# Mutating a minibinder against a fungal LysM protein

The target is a LysM domain-containing protein from the leotiomyceta group of fungi, and the sequence used here may be only one domain of it. The binding site centers on a methionine-rich helix and the acidic loop leading into it.

Target sequence: MYTTIAVPSLGTPPGTVSNCGLYYDTVTGDDCNMIVMKFSIIFDQLRLMNPQINVDCTNLWANTSYCVALVSGTTVTTTASSSASPTPTPSSTGGSISTSPTSTTVAPPAPTQPGATSFCYEWYVAVAGDDCSKIDTKYGITFAQLRAWNPYLDSTCSNLWVDYAYCVNGA

Starting minibinder, 76 residues in three helices: SDEEEIRIIRRMFNRVMEYLIRLRDRGEDFDDGDVDEGLKGVDLSEYSRRSRRYFRIKRKRAKEIIREYRERRRQQ

Modelled complex:
């Protein structure tokens, strides 16, 4: 039984309900059936709370907060974003990021693609009209460096996702 | 290609997990060893190192999920 609106600890995909009582933070290897098993829900419930998830669950993201329970007695409510593409909702309700300033790594301010480096000192959130060449030029880096830190990017940068964080300065 | 191998591996785990979800919904018992049984006979010898690593990650995660489910069930 959840009576208060939870705060996601990571970024949430577009359209995630705002009346969420519990979030689950995905890790590498997760898929929708694993979440469904873990929280004793069904796939249709998961998609109602997280409408960005497609019917085949081919677009579930690691290191992302997904709603797995609503606040009791509330209706499904989406966030303000209504984007039709895989545009994540930037985390605007995130709690404190518990990182030491002296450790120099920075938590991503938005969802990340699978495999993004955890040893990252600077993140860039992609916007509409970006491509990897523009990001490379902006930060004075090479595409090889960008892919080393963000290995899910393909060799032609065809899968750059708007509103996702990309590491632009990592170890 | 690695992309096709990854897609095949995802389908393997979807089949295993869907079966276990059906057992859950029928109230039947199972454990993390049933993940291994559902993957019995899988041959990845021709798969890339990246794809084999992905498989190991998914297997570990699936078994963790089953153990977590069983622990929650026992507490009820």

At the start, binder M17, I21, F30, I65, I66 and Y69 gather around target M37. Polar contacts border this patch: binder R24 hydrogen-bonds to the target backbone, while binder K58, R61 and E68 form salt bridges with target D31, D30 and K38, respectively.

All structures and binding outcomes here are computational predictions, not measured in any experiment. Each mutant is built from and compared with the reference, meaning the best design so far.

## E18→R

The mutation E18→R, in helix 1, scores above the starting design and gives the new reference. The glutamate only grazes target N33, whereas the arginine also brushes target S100 and N169, and the binder shifts position. Longer reach or reversed charge may favor this placement, but such light contacts do not settle the cause.

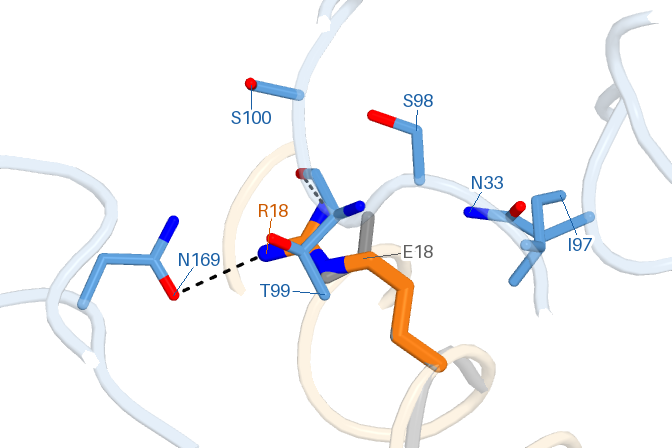
E18→R near target N33, S100 and N169, with the old binder overlaid on the new pose, the old side chain in gray, the new one in orange and target residues in blue. Dashes in these pictures mark polar contacts in a single prediction; some don't hold up in repeat predictions, and the text doesn't count them.

## I21→L, G38→F and I57→L

Combining I21→L, G38→F and I57→L, one in each helix, is predicted to diminish binding, so the reference stays. Each position keeps its target partners: N33, V36 and M37 for residue 21, a faint touch of Q145 for residue 38, and T28 for residue 57. Elsewhere, binder R18 gains contacts with target Y121 and G170, while binder R24 loses target M37 and S40. The trade may be unfavorable, but no single mutation can be blamed.

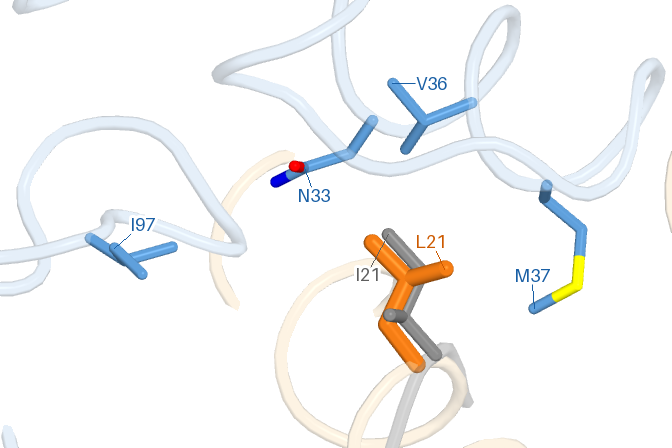
I21→L beside target N33, V36, M37 and I97.

## R24→Y, A62→W and Y69→F

The mutant with R24→Y in helix 1 and A62→W and Y69→F in helix 3 scores far below the reference and is dropped. It cannot be placed reliably, so its contacts are unknown. In the reference, R24 hydrogen-bonds to the backbone of target V36, M37 and I41, a pattern tyrosine is unlikely to reproduce. Tryptophan may also crowd target M34, which A62 skims, and Y69→F alters a ring resting on target M37.

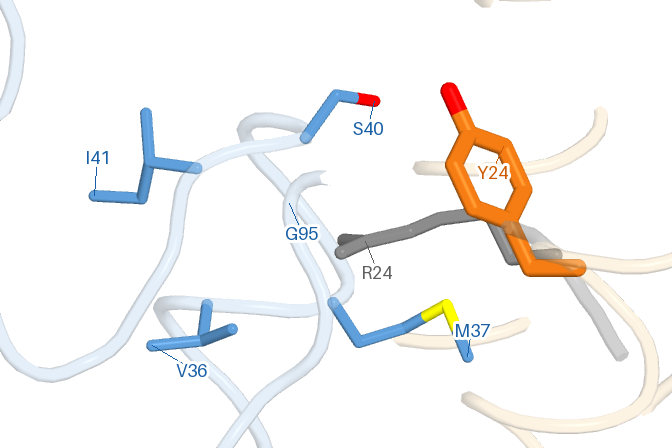
R24→Y overlaid on the earlier pose, near target V36, M37, S40 and I41.

## R10→Y

In helix 1, R10→Y is predicted to be harmful and is not kept. The arginine has only marginal contact with target T58, while the tyrosine lies against target D31 and hydrogen-bonds to the backbone of target C57. These added contacts do not explain the decline, though replacing a positive charge with a ring beside an aspartate may be unfavorable.

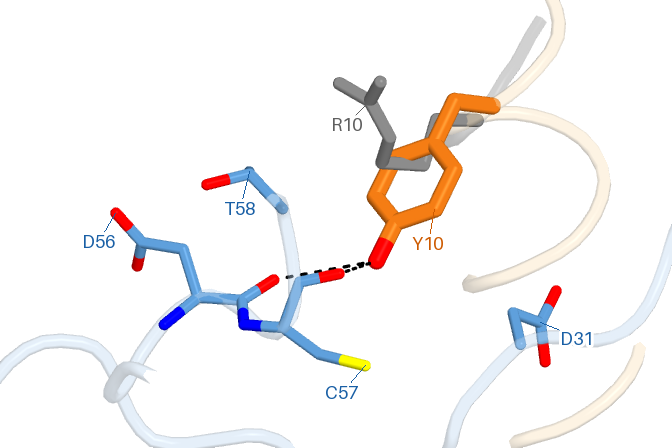
R10→Y with target D31, D56, C57 and T58.

## R24→G, I66→L and Y69→F

With R24→G, I66→L and Y69→F, the design is much less likely to bind, by the model, and is set aside. In helix 3, L66 and F69 still meet target M37, but glycine has no side chain to replace the hydrogen bonds of R24. The binder moves, separating its M17 from target M37 and its I21 from target V36. Losing the arginine is a plausible cause, especially as glycine also tends to destabilize helices.

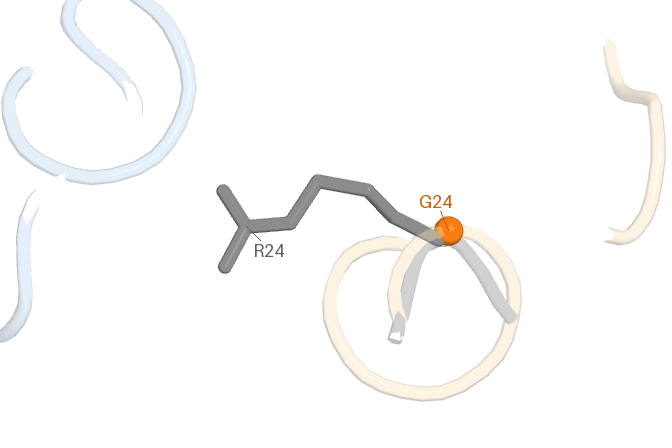
R24→G with the old binder overlaid on the new pose and no target residue close enough to draw.

## M12→Y, R15→L and R24→V

The helix 1 mutant M12→Y, R15→L and R24→V is far inferior by the score, leaving the reference unchanged. No dependable placement emerges. In the reference, M12 rests on target G140, while R15 hydrogen-bonds to that glycine's backbone and lies along target Q145 and W149. Leucine and valine side chains cannot donate hydrogen bonds, so the helix probably loses polar attachments at both 15 and 24.

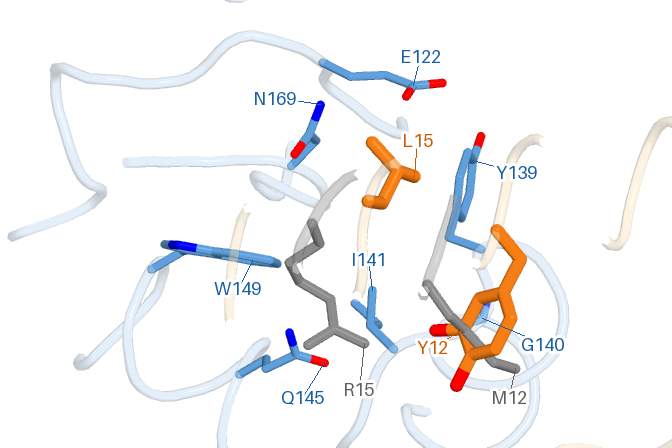
R15→L and M12→Y near target G140, Q145, W149 and N169.

## I66→V

Shortening a helix 3 side chain with I66→V is predicted to be harmless but no improvement, so isoleucine stays. Valine loses steady contact with target M37, while binder E68 and R72 settle against target K38, and R72 also against target F39. The direct contact from position 66 appears dispensable, or these gains offset it.

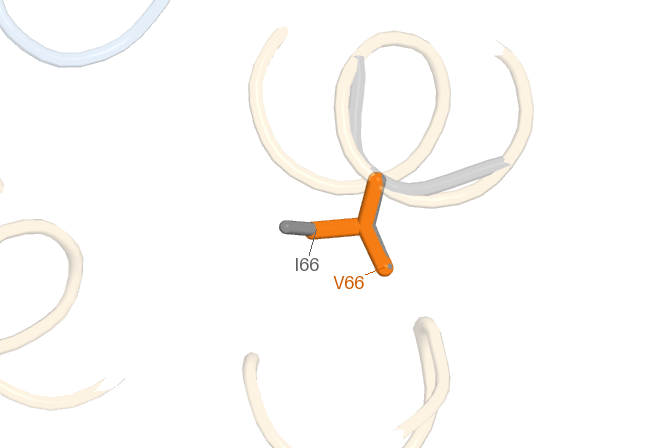
I66→V with the old binder overlaid on the new pose and no target residue near enough to show.

## R11→H, Y47→G and A62→L

Together, R11→H, Y47→G and A62→L are predicted to diminish binding sharply and are discarded. The mutant's position on the target is uncertain. In the reference, R11 in helix 1 forms a salt bridge with target E122, which a shorter, mostly neutral histidine would struggle to keep. Loop residue Y47 and helix residue A62 only brush target T137 and M34, respectively, but extra flexibility at 47 or bulk at 62 could also contribute.

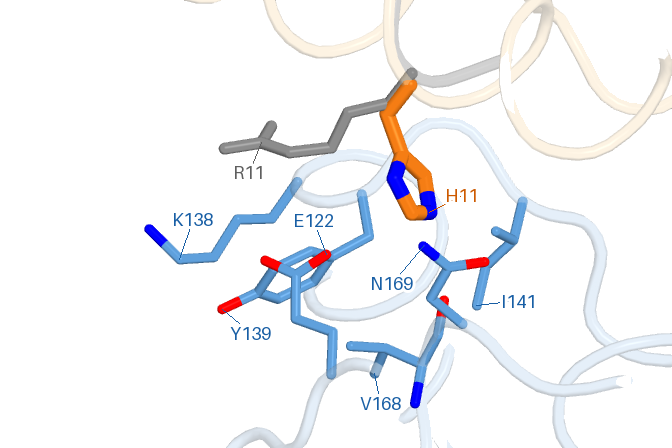
R11→H overlaid on the earlier pose, near target E122, Y139 and V168.

## M17→H

On its own, M17→H in helix 1 scores far below the reference, which keeps its methionine. That flexible, nonpolar side chain fits against target N33, M34 and M37. The mutant yields no trustworthy arrangement, suggesting that a rigid, polar ring suits this greasy patch poorly.

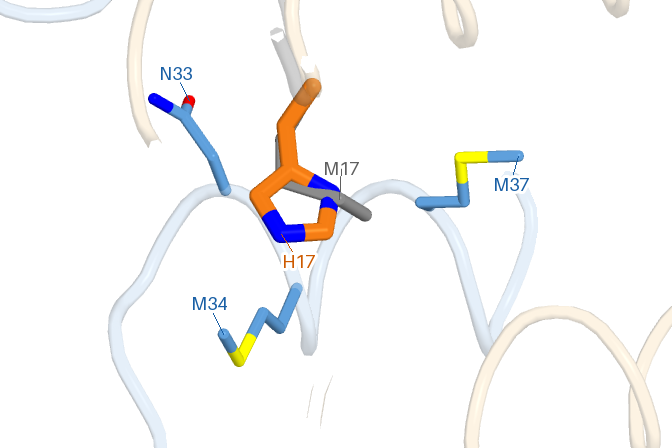
M17→H beside target N33, M34 and M37.

## I21→L, G38→F and I65→A

The combination I21→L, G38→F and I65→A is predicted to boost binding, and all three enter the reference. Binder L21 retains target N33, V36 and M37, and binder F38 now rests against target Q145, which glycine only grazed. In helix 3, A65 keeps target M34 and K38 but gives up target M37.

The first two mutations scored below this same reference when joined by I57→L. The contrast suggests that a small residue at 65 helps, that leucine at 57 hurts, or both.

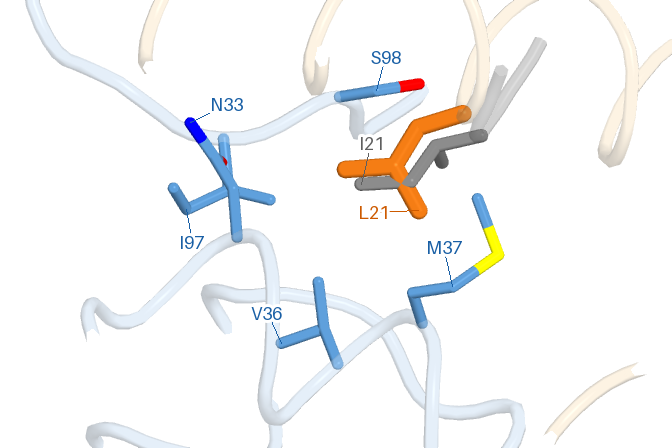
I21→L with target N33, V36, M37, I97 and S98.

## E68→F

The helix 3 mutant E68→F is superior by the score and becomes the reference. Phenylalanine gives up the glutamate's salt bridge to target K38, but still lies against that lysine and also reaches target F39. Binder E64 takes over the salt bridge, and binder R18 gains a hydrogen bond to target T102. The likely benefit is added nonpolar contact while the lysine keeps a charged partner.

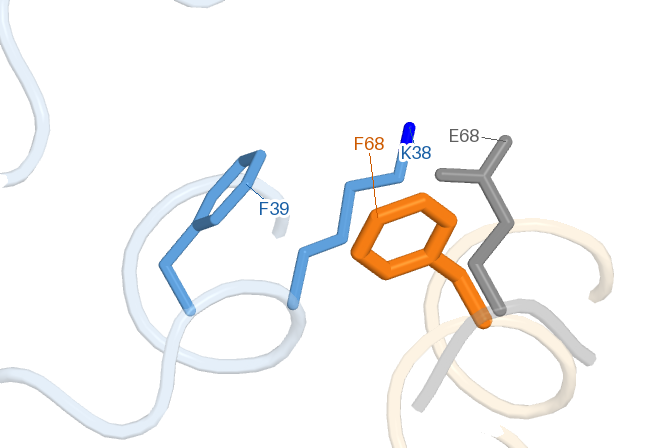
E68→F beside target K38 and F39.

## Y19→F, K40→A and A65→I

Introducing Y19→F, K40→A and A65→I is predicted to be very harmful, so the reference stands. Position 19 in helix 1 has no stable target contact either way, and loop position 40 still only skims target T142. The restored I65 regains target M37, yet binder E64, R18 and R24 lose their links to target K38, T102 and S40, respectively. This fits a preference for a small residue at 65, although the other mutations could affect the binder's own structure.

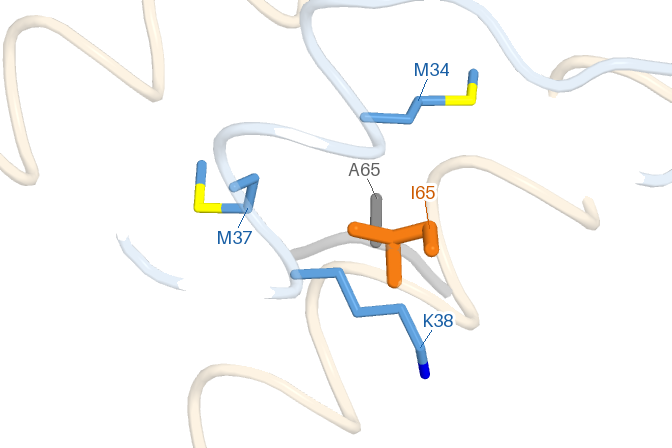
A65→I beside target M34, M37 and K38.

## R61→H

By the model, R61→H in helix 3 makes the design much less likely to bind, and arginine is retained. Histidine still touches target V27, G29 and M34 and finds a hydrogen bond to the backbone of target T28. However, it loses the salt bridge to target D30 and the hydrogen bond to target Y24. Arginine's reach and charge seem well suited to this acidic loop, despite the positive target K38 nearby.

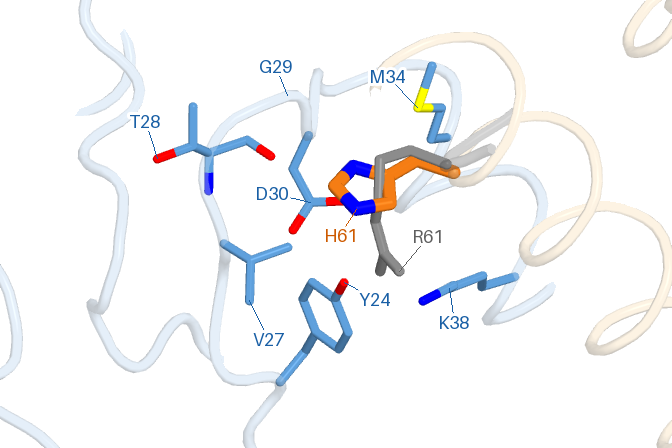
R61→H among target Y24, V27, T28, G29, D30 and M34.

## L21→F, F30→Y and R72→Y

The mutant carrying L21→F, F30→Y and R72→Y scores far below the reference and goes no further. F21 keeps the leucine's partners, but loop residue Y30 has only a weak touch of target M37, where phenylalanine sat firmly. In helix 3, Y72 meets target S40, giving up arginine's contact with target F39 and its hydrogen bonds to target Y2 and the K38 backbone. Binder R24 also loses target V36 and S40, so several losses may add up.

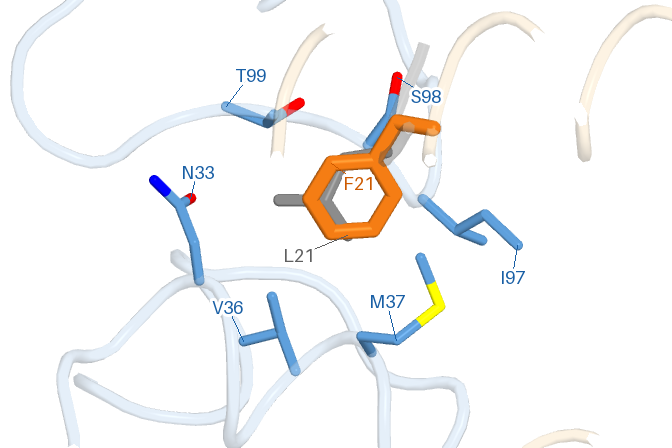
L21→F near target N33, V36, M37 and I97.

## F30→D

In the loop after helix 1, F30→D is inferior by the score and is not adopted. Phenylalanine leans on target M37, whereas aspartate makes no lasting target contact. The binder shifts, and its M12 leaves target G140. A short, charged side chain is probably a poor substitute for a ring covering methionine.

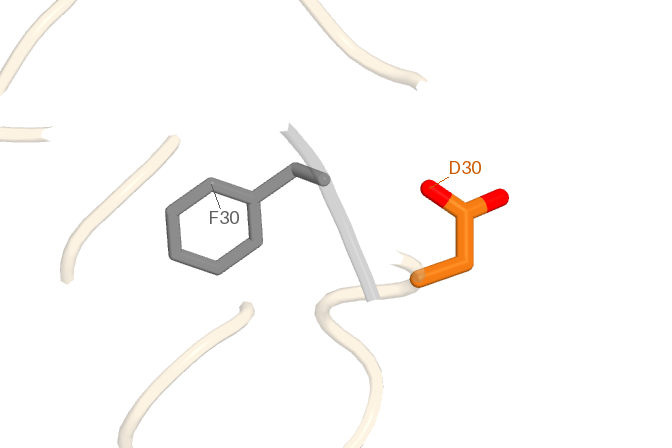
F30→D with the old binder overlaid on the new pose and no target residue within drawing range.

## I66→E

The mutation I66→E is predicted to diminish binding greatly, so isoleucine remains. Glutamate scarcely reaches the isoleucine's partner, target M37, and binder F38 comes away from target Q145. Since valine lost the M37 contact without penalty, the likelier problem is a charge in nonpolar surroundings, which may disturb the interface or the binder's fold.

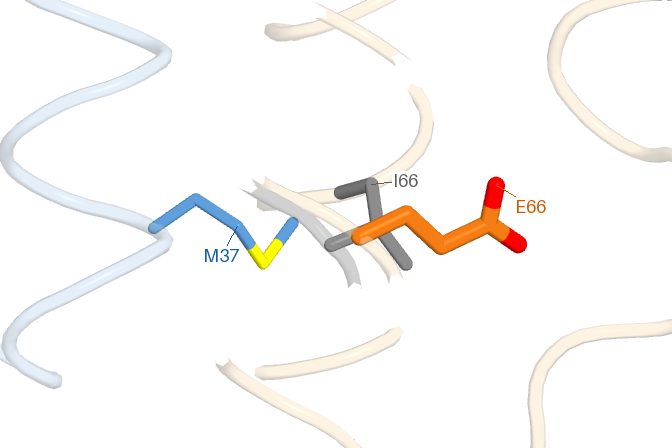
I66→E beside target M37.

## R15→T, R24→D and D25→T

Changing helix 1 with R15→T, R24→D and D25→T gives a mutant far inferior by the score, and it is rejected. R15 lies against target W149 and hydrogen-bonds to target N169, while threonine meets target I141 instead. Aspartate at 24 cannot donate arginine's hydrogen bonds to the backbone of target V36 and I41, and it disengages. Position 25 has no steady partner before or after, making the lost arginines the likelier causes.

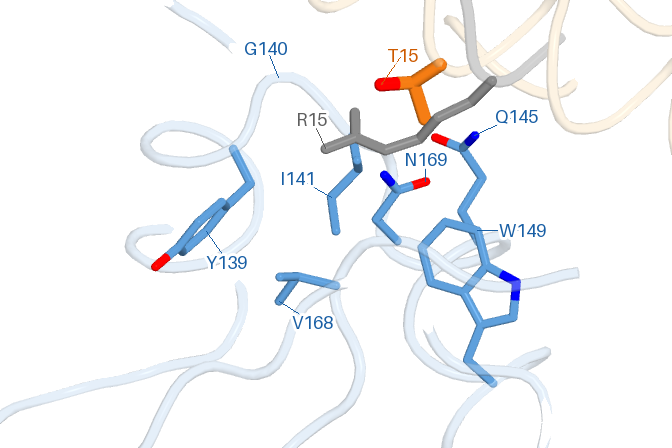
R15→T near target I141, Q145, W149 and N169.

## L44→V

The loop mutation L44→V scores about level with the reference and is not carried forward. Neither side chain holds a target contact. The hydrogen bonds from binder R15 to target N169 and from binder R18 to target T102 disappear, which suggests that their loss alone does not explain the declines in other mutants.

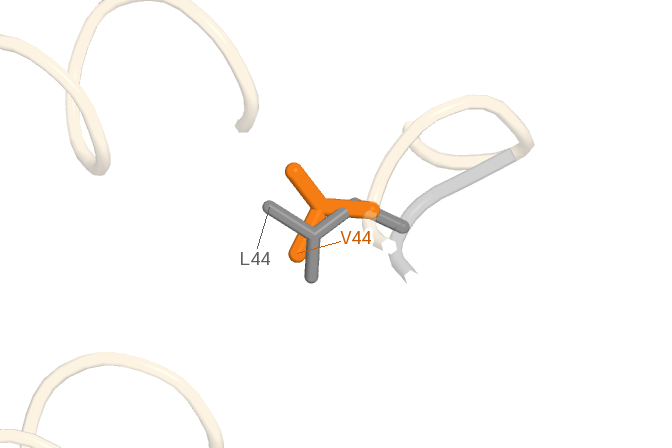
L44→V with no target residue close enough to draw.

## What this target wants from a binder

The best design carries E18→R, I21→L, G38→F, I65→A and E68→F. It scores far above the start, and its interface is predicted with confidence.

Final sequence: SDEEEIRIIRRMFNRVMRYLLRLRDRGEDFDDGDVDEFLKGVDLSEYSRRSRRYFRIKRKRAKEAIRFYRERRRQQ

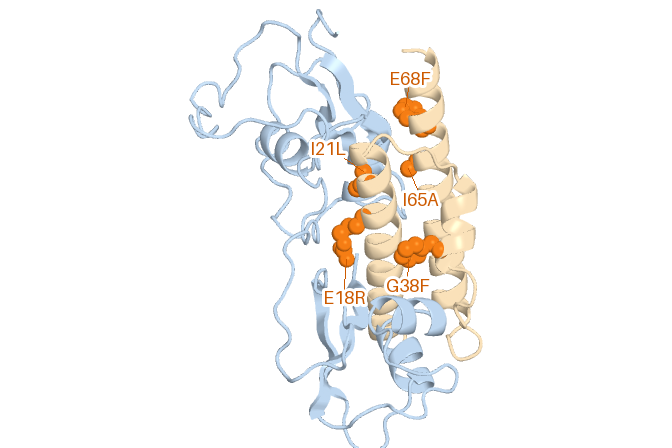
The final complex, with the target in pale blue, the binder in pale orange and side chains that differ from the start as orange spheres.

The predictions favor a nonpolar center over target M34 and M37, formed by binder M17, L21, F30, A65, I66 and Y69. Single mutations support keeping positions 17, 30 and 66 hydrophobic, while the case for a small residue at 65 rests on combined mutations. At the edge, phenylalanine at 68 suits target K38 and F39, with binder E64 pairing with the lysine.

Around this center, the predictions favor long, positive hydrogen-bond donors. The clearest cases are binder R61, facing target D30 and Y24, and binder R18, near target S100 and N169. Binder R24, which grips the target backbone, also looks important: every mutant replacing it scores far below its reference, though always with other mutations present. Support for binder R11, R15 and R72 is similarly indirect.

The changes to avoid, by the model, are polar or charged residues over the target's methionines, shorter or neutral replacements for the interface arginines, tyrosine at binder position 10 and possibly extra bulk at binder positions 62 and 65.